# Variants of an antibody Fv against the BON domain of DR_0888

The target was the BON domain of the uncharacterized protein DR_0888 from *Deinococcus radiodurans*.

Target sequence: FGKSTADRVKDAFKANPVLAPLGLEVQESRGTVKVTGEVARQSQIGLINAVAGGINGVKNIDVSGVTVLQ

Starting Fv, numbered sequentially along each chain: VH: EVQLVQSGAEVKKPGSSVKVSCKASGGTSDYYLYSWVRQAPGQGLEWMGVIDNIYGWTDYAQKFQGRVTITADESTSTAYMELSSLRSEDTAVYYCARYNLINGGKSPDYWGQGTLVTVSS VL: NFMLTQPHSVSESPGKTVTISCTRSSGDIGGINVQWYQQRPGSAPTTVIYRNDNRPSGVPDRFSGSIDSSSNSASLTISGLKTEDEADYYCQSFDQVVFNYVFGGGTKLTVL

Predicted complex (target, then binder):
Amino acid sequence: FGKSTADRVKDAFKANPVLAPLGLEVQESRGTVKVTGEVARQSQIGLINAVAGGINGVKNIDVSGVTVLQ
Amino acid sequence: EVQLVQSGAEVKKPGSSVKVSCKASGGTSDYYLYSWVRQAPGQGLEWMGVIDNIYGWTDYAQKFQGRVTITADESTSTAYMELSSLRSEDTAVYYCARYNLINGGKSPDYWGQGTLVTVSS
Amino acid sequence: NFMLTQPHSVSESPGKTVTISCTRSSGDIGGINVQWYQQRPGSAPTTVIYRNDNRPSGVPDRFSGSIDSSSNSASLTISGLKTEDEADYYCQSFDQVVFNYVFGGGTKLTVL
Repeated sequence: FGKSTADRVKDAFKANPVLAPLGLEVQESRGTVKVTGEVARQSQIGLINAVAGGINGVKNIDVSGVTVLQ
Repeated sequence: EVQLVQSGAEVKKPGSSVKVSCKASGGTSDYYLYSWVRQAPGQGLEWMGVIDNIYGWTDYAQKFQGRVTITADESTSTAYMELSSLRSEDTAVYYCARYNLINGGKSPDYWGQGTLVTVSS
Repeated sequence: NFMLTQPHSVSESPGKTVTISCTRSSGDIGGINVQWYQQRPGSAPTTVIYRNDNRPSGVPDRFSGSIDSSSNSASLTISGLKTEDEADYYCQSFDQVVFNYVFGGGTKLTVL
């Protein structure tokens, strides 16, 4: 019962004004959250880490699937 | 265990700027956040802003937006806070704190010793 | 955005137990992780509780943290009070949705 870790991370991204427009995809397995999608600048990867990391159950964050648009 | 060592006390005139440094002794490749927090004499703790050590994401409290700039140099494990257009109300002890938010808070925050900034004419 | 409200001061005798409250103004206390800091006069804050009820290494087990949904508050409880516990205590959290860092106003603990 309750929302999955991936869904709670997605909800947090949708609530963040900077991240919400980016349509980031989130998958989770055994506490590892993988984020995929595109960001406008590298500092937004830092924001992804801060928002996702603060969610209980997120033990590791994989941002290798996030690309910075030139 | 981590030690955060801050730069020394400063005496400044109104209208000038101050830049305080905060060096972490236990370098690591982990993702960390550095917050800057100040405390005016006899007052509580007031958050100023944050930076991450890898990607350079910053956020500032609205009260300080436009006057504060927080930077970090990962190669030296050092964060910096610069406050411009100083006024007497900015007289305070300025602290840095480092933490890791993974899993809702991986470990306790560690605090620097504080840097007294006195703004007087 | 929310605020954390603490009593301005609390006092109690050595050997007794004190509880310092930290009330969330809006939203559920169960939706955040609460830290507690101790600050002795002239010193930097140090963490005594993080993530609601976790004690850092070196902090005595007479310090404990808890959450109460009915009062929408977090609490720091110090049992077996010692005169060295006399300090200011701050609760802190952040809004994980918009990443906003929030401090309580601080509580001065006096050990009589």

All structures and outcomes reflect a computational prediction of the interface, and none was measured in the laboratory.

## 1. VH G104L + VL N33V

In the starting Fv, VH G104 shared a backbone hydrogen bond with target G53, and VL N33 hydrogen-bonded to target N56. Replacing both was predicted to impair binding severely, and the starting Fv remained the working design. The variant could not be placed reliably on the target, so its contacts could not show which replacement was responsible.

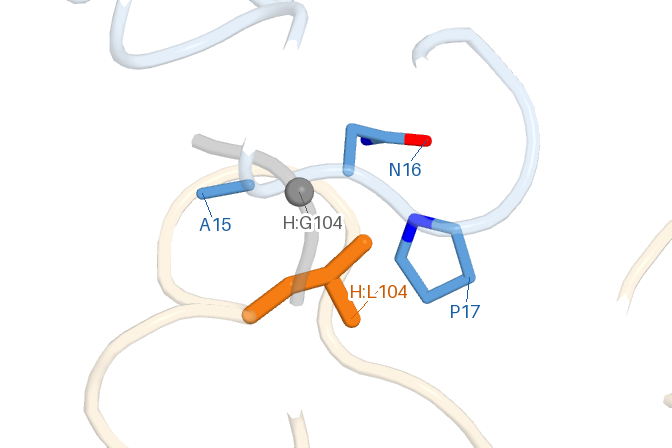
VH G104L near target A15, N16 and P17, with the old binder overlaid on the new pose (old side chain gray, new orange, target blue). Here and below, any dashes link polar atoms that lie close in one sampled model; the text follows the consensus of the predictions, so the two can differ.

## 2. VH L101A + VL Q96S

VH L101 rested against target G53, while VL Q96 hydrogen-bonded to the backbone of target G54. The pair was predicted to impair binding and was dropped. Both smaller residues only grazed the target, and the bond to target G54 disappeared. Reduced surface coverage probably outweighed new hydrogen bonds from VH N103.

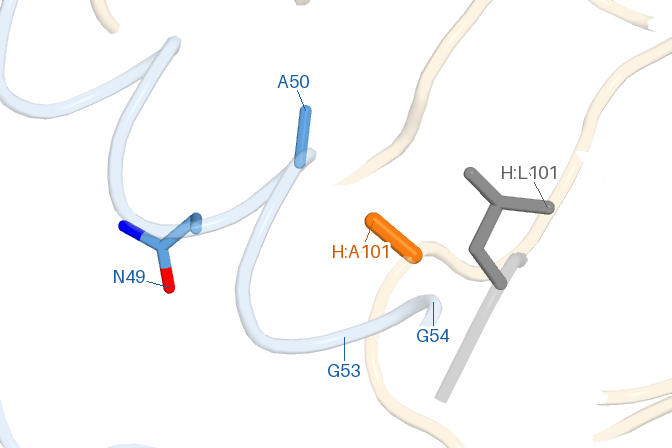
VH L101A beside target N49, A50, G53 and G54.

## 3. VH N103V

VH N103 formed hydrogen bonds with the target backbone at G53, G57 and V58. Valine left predicted binding essentially unchanged and was not kept. It merely brushed target K59 and N60, but VH G104 gained a backbone bond to target K59, suggesting that the loop could compensate by rearranging.

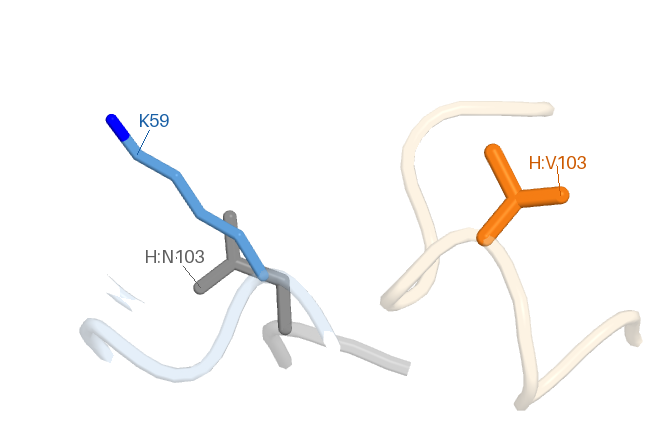
VH N103V near target K59, with the old binder overlaid on the new pose.

## 4. VH G105P

VH G105, in CDR-H3, had no stable target contact. Proline was predicted neither to improve nor to impair binding, and the working design stood. It too made no lasting contact, although a few contacts shifted elsewhere. The loop apparently tolerated a more restricted backbone.

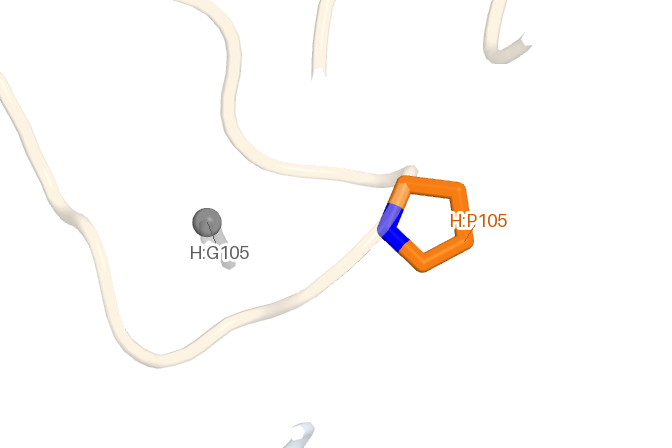
VH G105P, with the old binder overlaid on the new pose and no target residue close enough to draw.

## 5. VH G105P + VL Q96Y

The same proline was combined with a replacement of VL Q96, the CDR-L3 residue bonded to the backbone of target G54. This variant was predicted to improve binding and became the working design. VL Y96 lay against target A12, A15, V51 and I55, and its backbone hydrogen-bonded to target N16. CDR-L1 also gained hydrogen bonds. Because proline alone had been neutral, the gain probably came from the aromatic ring covering a nonpolar patch poorly suited to glutamine.

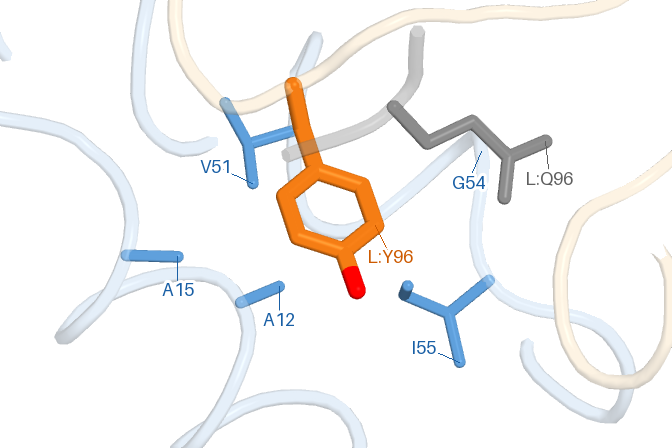
VL Q96Y among target A12, A15, V51, G54 and I55.

## 6. VL G31Y

VL G31, in CDR-L1, shared a backbone hydrogen bond with target N56. Predicted binding was much the same with tyrosine, which was not retained. It preserved that bond, contacted target R8 and hydrogen-bonded to target D11. These gains may have been offset by the bonds VL N33 lost to target G54 and N56.

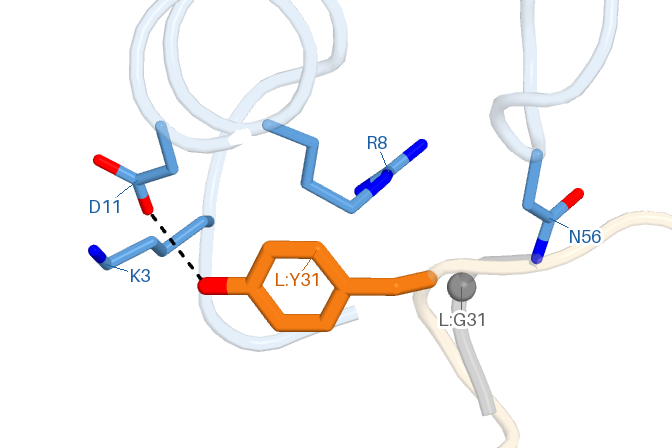
VL G31Y with target K3, R8, D11 and N56.

## 7. VH Y55F + VH I102W

VH Y55 covered target Q42, I45 and G46, whereas VH I102 only skimmed target K59 and N60. Together the replacements were predicted to impair binding, and neither was kept. Phenylalanine preserved the ring contacts, and tryptophan reached target N49 and I61, hydrogen-bonding to the former. However, CDR-L1 lost bonds to target G53, G54 and N56, perhaps because the bulky indole shifted the Fv.

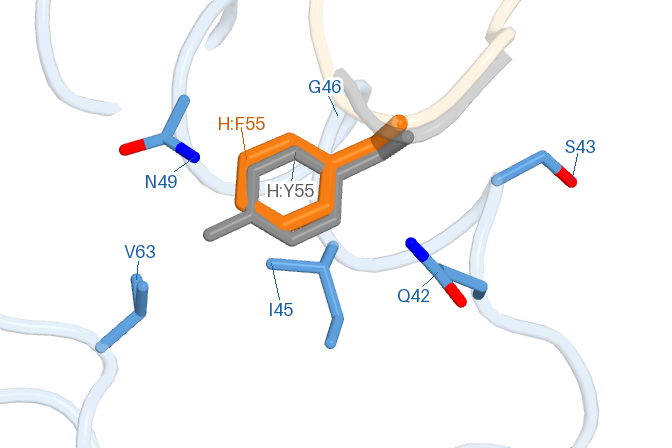
VH Y55F with target Q42, I45, G46 and their neighbors.

## 8. VL I32A

VL I32 made only glancing contact with target G54, I55 and N56. Alanine was predicted to improve binding slightly and entered the working design. It just reached target G54, while its neighbors lost hydrogen bonds to target G53 and N56. The contacts did not explain the small gain.

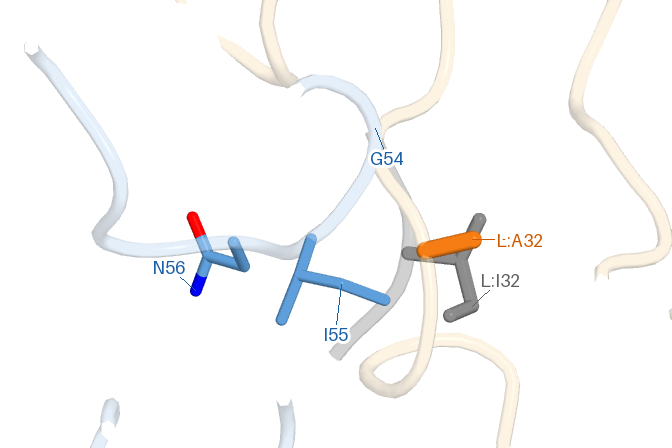
VL I32A beside target G54, I55 and N56.

## 9. VH I54L

VH I54, in CDR-H2, lay at the edge of contact with target Q42. Leucine made no appreciable difference to predicted binding and was set aside. It remained equally peripheral, which probably explained why the branching of the side chain mattered little.

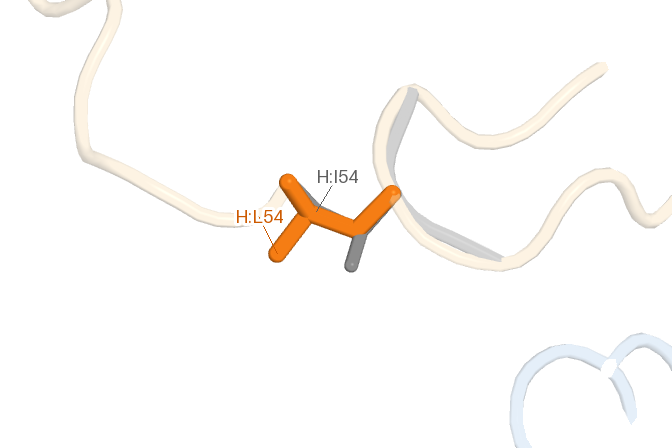
VH I54L, with no target residue close enough to draw.

## 10. VH L101F + VL F94T

VH L101 now only grazed target A50 and G53, while VL F94 sat against target V51 and G54. The combination was neutral for predicted binding and was not adopted. VH F101 engaged target N49, A50, G53 and I61, but VL T94 held no stable contact. A ring gained on one chain may have balanced a ring lost on the other.

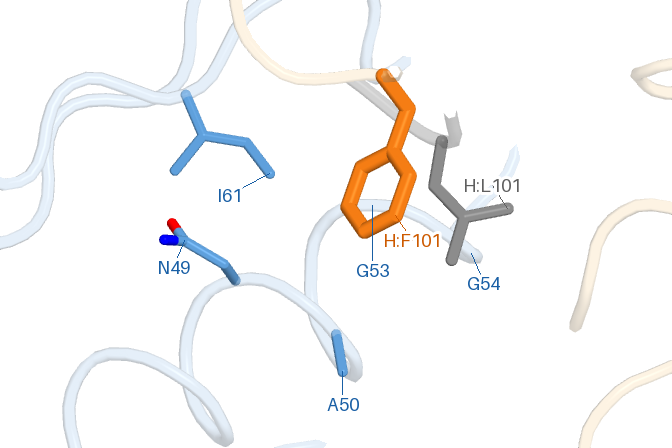
VH L101F with target N49, A50, G53, G54 and I61.

## 11. VL Y96R

VL Y96 covered target A12, A15, V51 and I55 and bonded through its backbone to target N16. Arginine was predicted to impair binding greatly, so tyrosine stayed. No dependable bound arrangement emerged. A flexible, charged side chain was probably a poor substitute for a ring on this nonpolar surface.

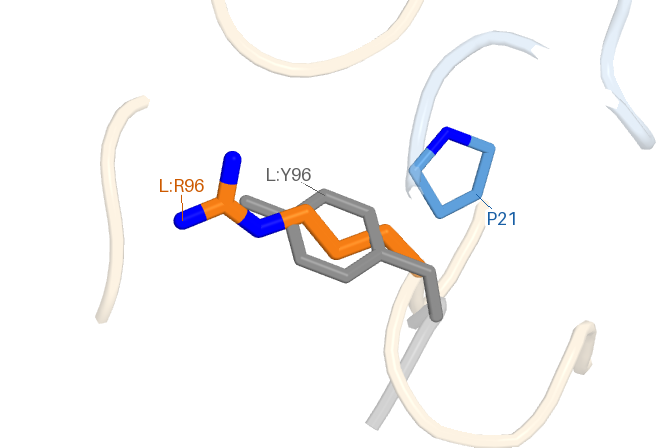
VL Y96R near target P21, with the old binder overlaid on the new pose.

## 12. VH Y55S + VL G30W

VH Y55 lay across target Q42, I45 and G46, and VL G30 scarcely reached target R8. These replacements were predicted to impair binding sharply and were discarded. Serine retained only target Q42, and VH Y31 lost its packing against target N49, although tryptophan engaged target R8 and N56. Uncovering the target helix was a plausible cause, but harm from the tryptophan could not be excluded.

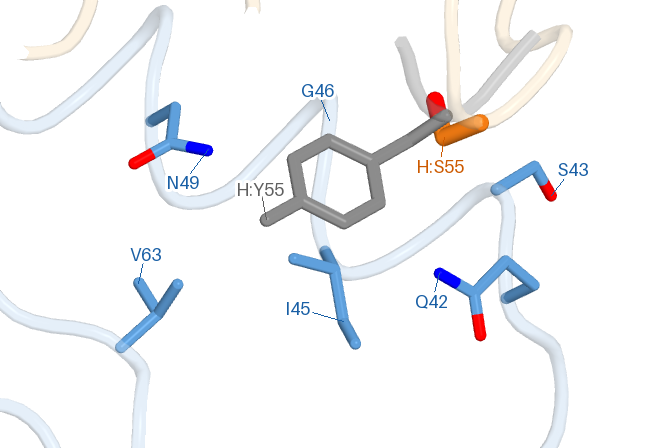
VH Y55S with target Q42, I45, G46, N49 and their neighbors.

## 13. VH Y99K + VL G31V

VH Y99 had no persistent target contact, and VL G31 by now only brushed target I55. Predicted to improve binding, both replacements were carried forward. VH K99 likewise made no stable contact, but the backbones of VL V31 and VL G30 hydrogen-bonded to target N56, and VL I67 met target F1. Valine may have steadied CDR-L1 by restricting its backbone, although its effect was not separated from that of lysine.

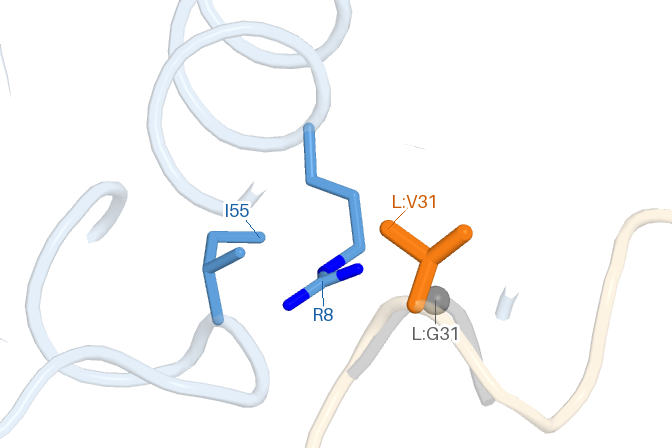
VL G31V near target R8 and I55.

## 14. VH Y31Q + VH Y55H

VH Y31 leaned on target N49, and VH Y55 on target Q42, I45 and G46. Predicted binding hardly moved, leaving the working design unchanged. Glutamine kept the contact with target N49 and added a hydrogen bond, while histidine covered the same helical patch as tyrosine. A smaller ring seemed sufficient there.

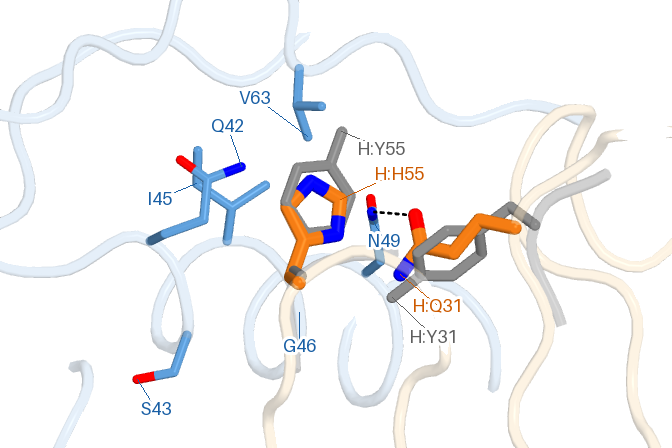
VH Y31Q + VH Y55H with target Q42, I45, G46, N49 and their neighbors.

## 15. VH K106R + VL N52L

VH K106 rested against target K59, and VL N52 lightly touched target N56. This variant matched the working design in predicted binding and was not kept. Arginine hydrogen-bonded to target N60 and leucine settled against target N56, while VL I67 lost target F1. The exchanged contacts were apparently of similar value.

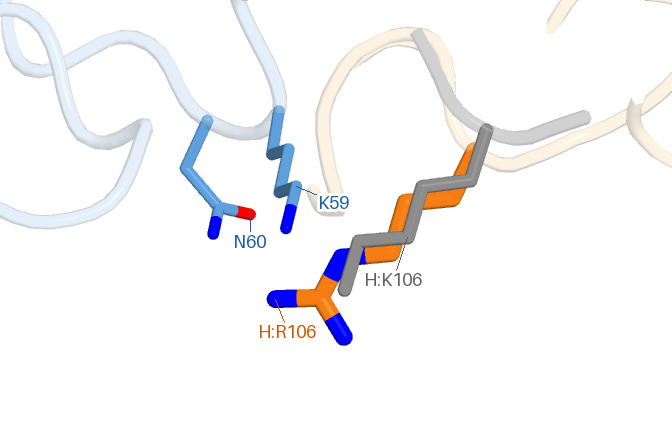
VH K106R beside target K59 and N60.

## 16. VH G104L

In the working design, VH G104 made only marginal contact with target K59 and N60. Leucine was predicted to improve binding slightly and was retained. It fitted against target G53, V58 and K59 and shared a backbone hydrogen bond with the last, probably filling space that glycine had left open. The severe impairment in variant 1 may therefore have reflected VL N33V or the different surrounding sequence.

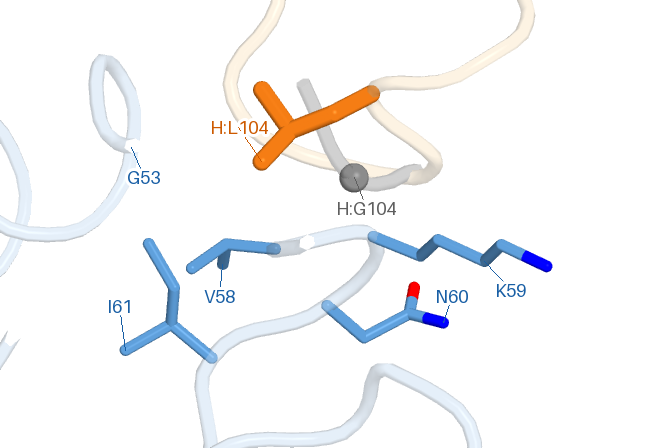
VH G104L with target G53, V58, K59, N60 and I61.

## 17. VH Y55F

VH Y55, still against target Q42, I45 and G46, was now replaced alone. Phenylalanine left predicted binding about level, and tyrosine was kept. The ring contacts persisted, suggesting that the hydroxyl was dispensable and that VH I102W had been the likelier liability in variant 7.

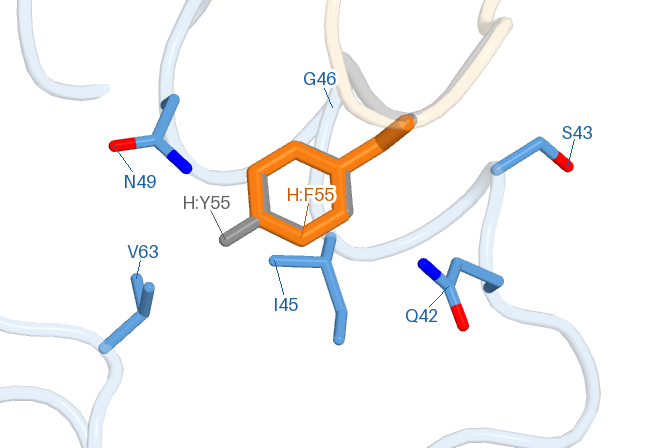
VH Y55F beside target Q42, I45, G46 and their neighbors.

## The final design and the target's preferences

Variant 16 ranked highest overall and was predicted to bind far better than the starting Fv. It carried VH Y99K + G104L + G105P and VL G31V + I32A + Q96Y.

Final sequence: VH: EVQLVQSGAEVKKPGSSVKVSCKASGGTSDYYLYSWVRQAPGQGLEWMGVIDNIYGWTDYAQKFQGRVTITADESTSTAYMELSSLRSEDTAVYYCARKNLINLPKSPDYWGQGTLVTVSS VL: NFMLTQPHSVSESPGKTVTISCTRSSGDIGVANVQWYQQRPGSAPTTVIYRNDNRPSGVPDRFSGSIDSSSNSASLTISGLKTEDEADYYCQSFDYVVFNYVFGGGTKLTVL

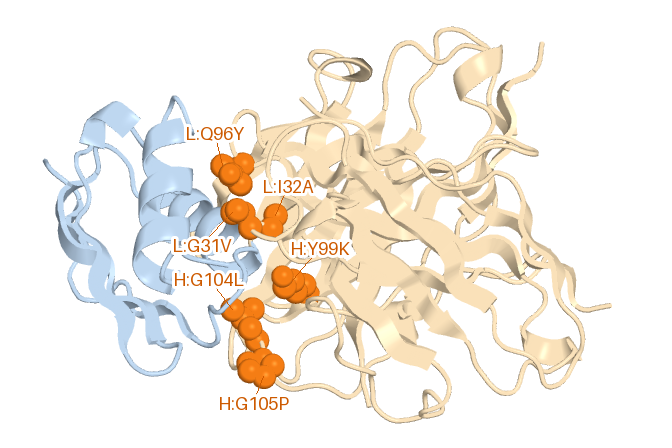
The final complex, with the target pale blue, the binder pale orange and side chains that differ from the start as orange spheres.

The predictions favored aromatic coverage of the target's helices, where small residues leave room for rings. The clearest case was tyrosine at VL 96, over target A12, A15 and I55. At VH 55, tyrosine, phenylalanine and histidine all covered target Q42, I45 and G46. In the confidently modelled final interface, VH W57, VL F94 and VL F99 extended this coverage around target L47, A50 and V51, although none was varied alone.

Along the target loop from N56 to K59, the predictions favored backbone hydrogen bonds accompanied by aliphatic side chains, with slight gains from leucine at VH 104 and alanine at VL 32. Valine at VL 31 also fitted this pattern, but was assessed only together with lysine at VH 99.

The clearest thing to avoid was arginine at VL 96. Serine at VH 55, tryptophan at VH 102, valine at VL 33 and the joint shortening of VH 101 and VL 96 were also suspect, on evidence from paired replacements only. Added contacts often brought no predicted benefit when others were lost, so the favored designs filled open space while preserving the existing aromatic contacts.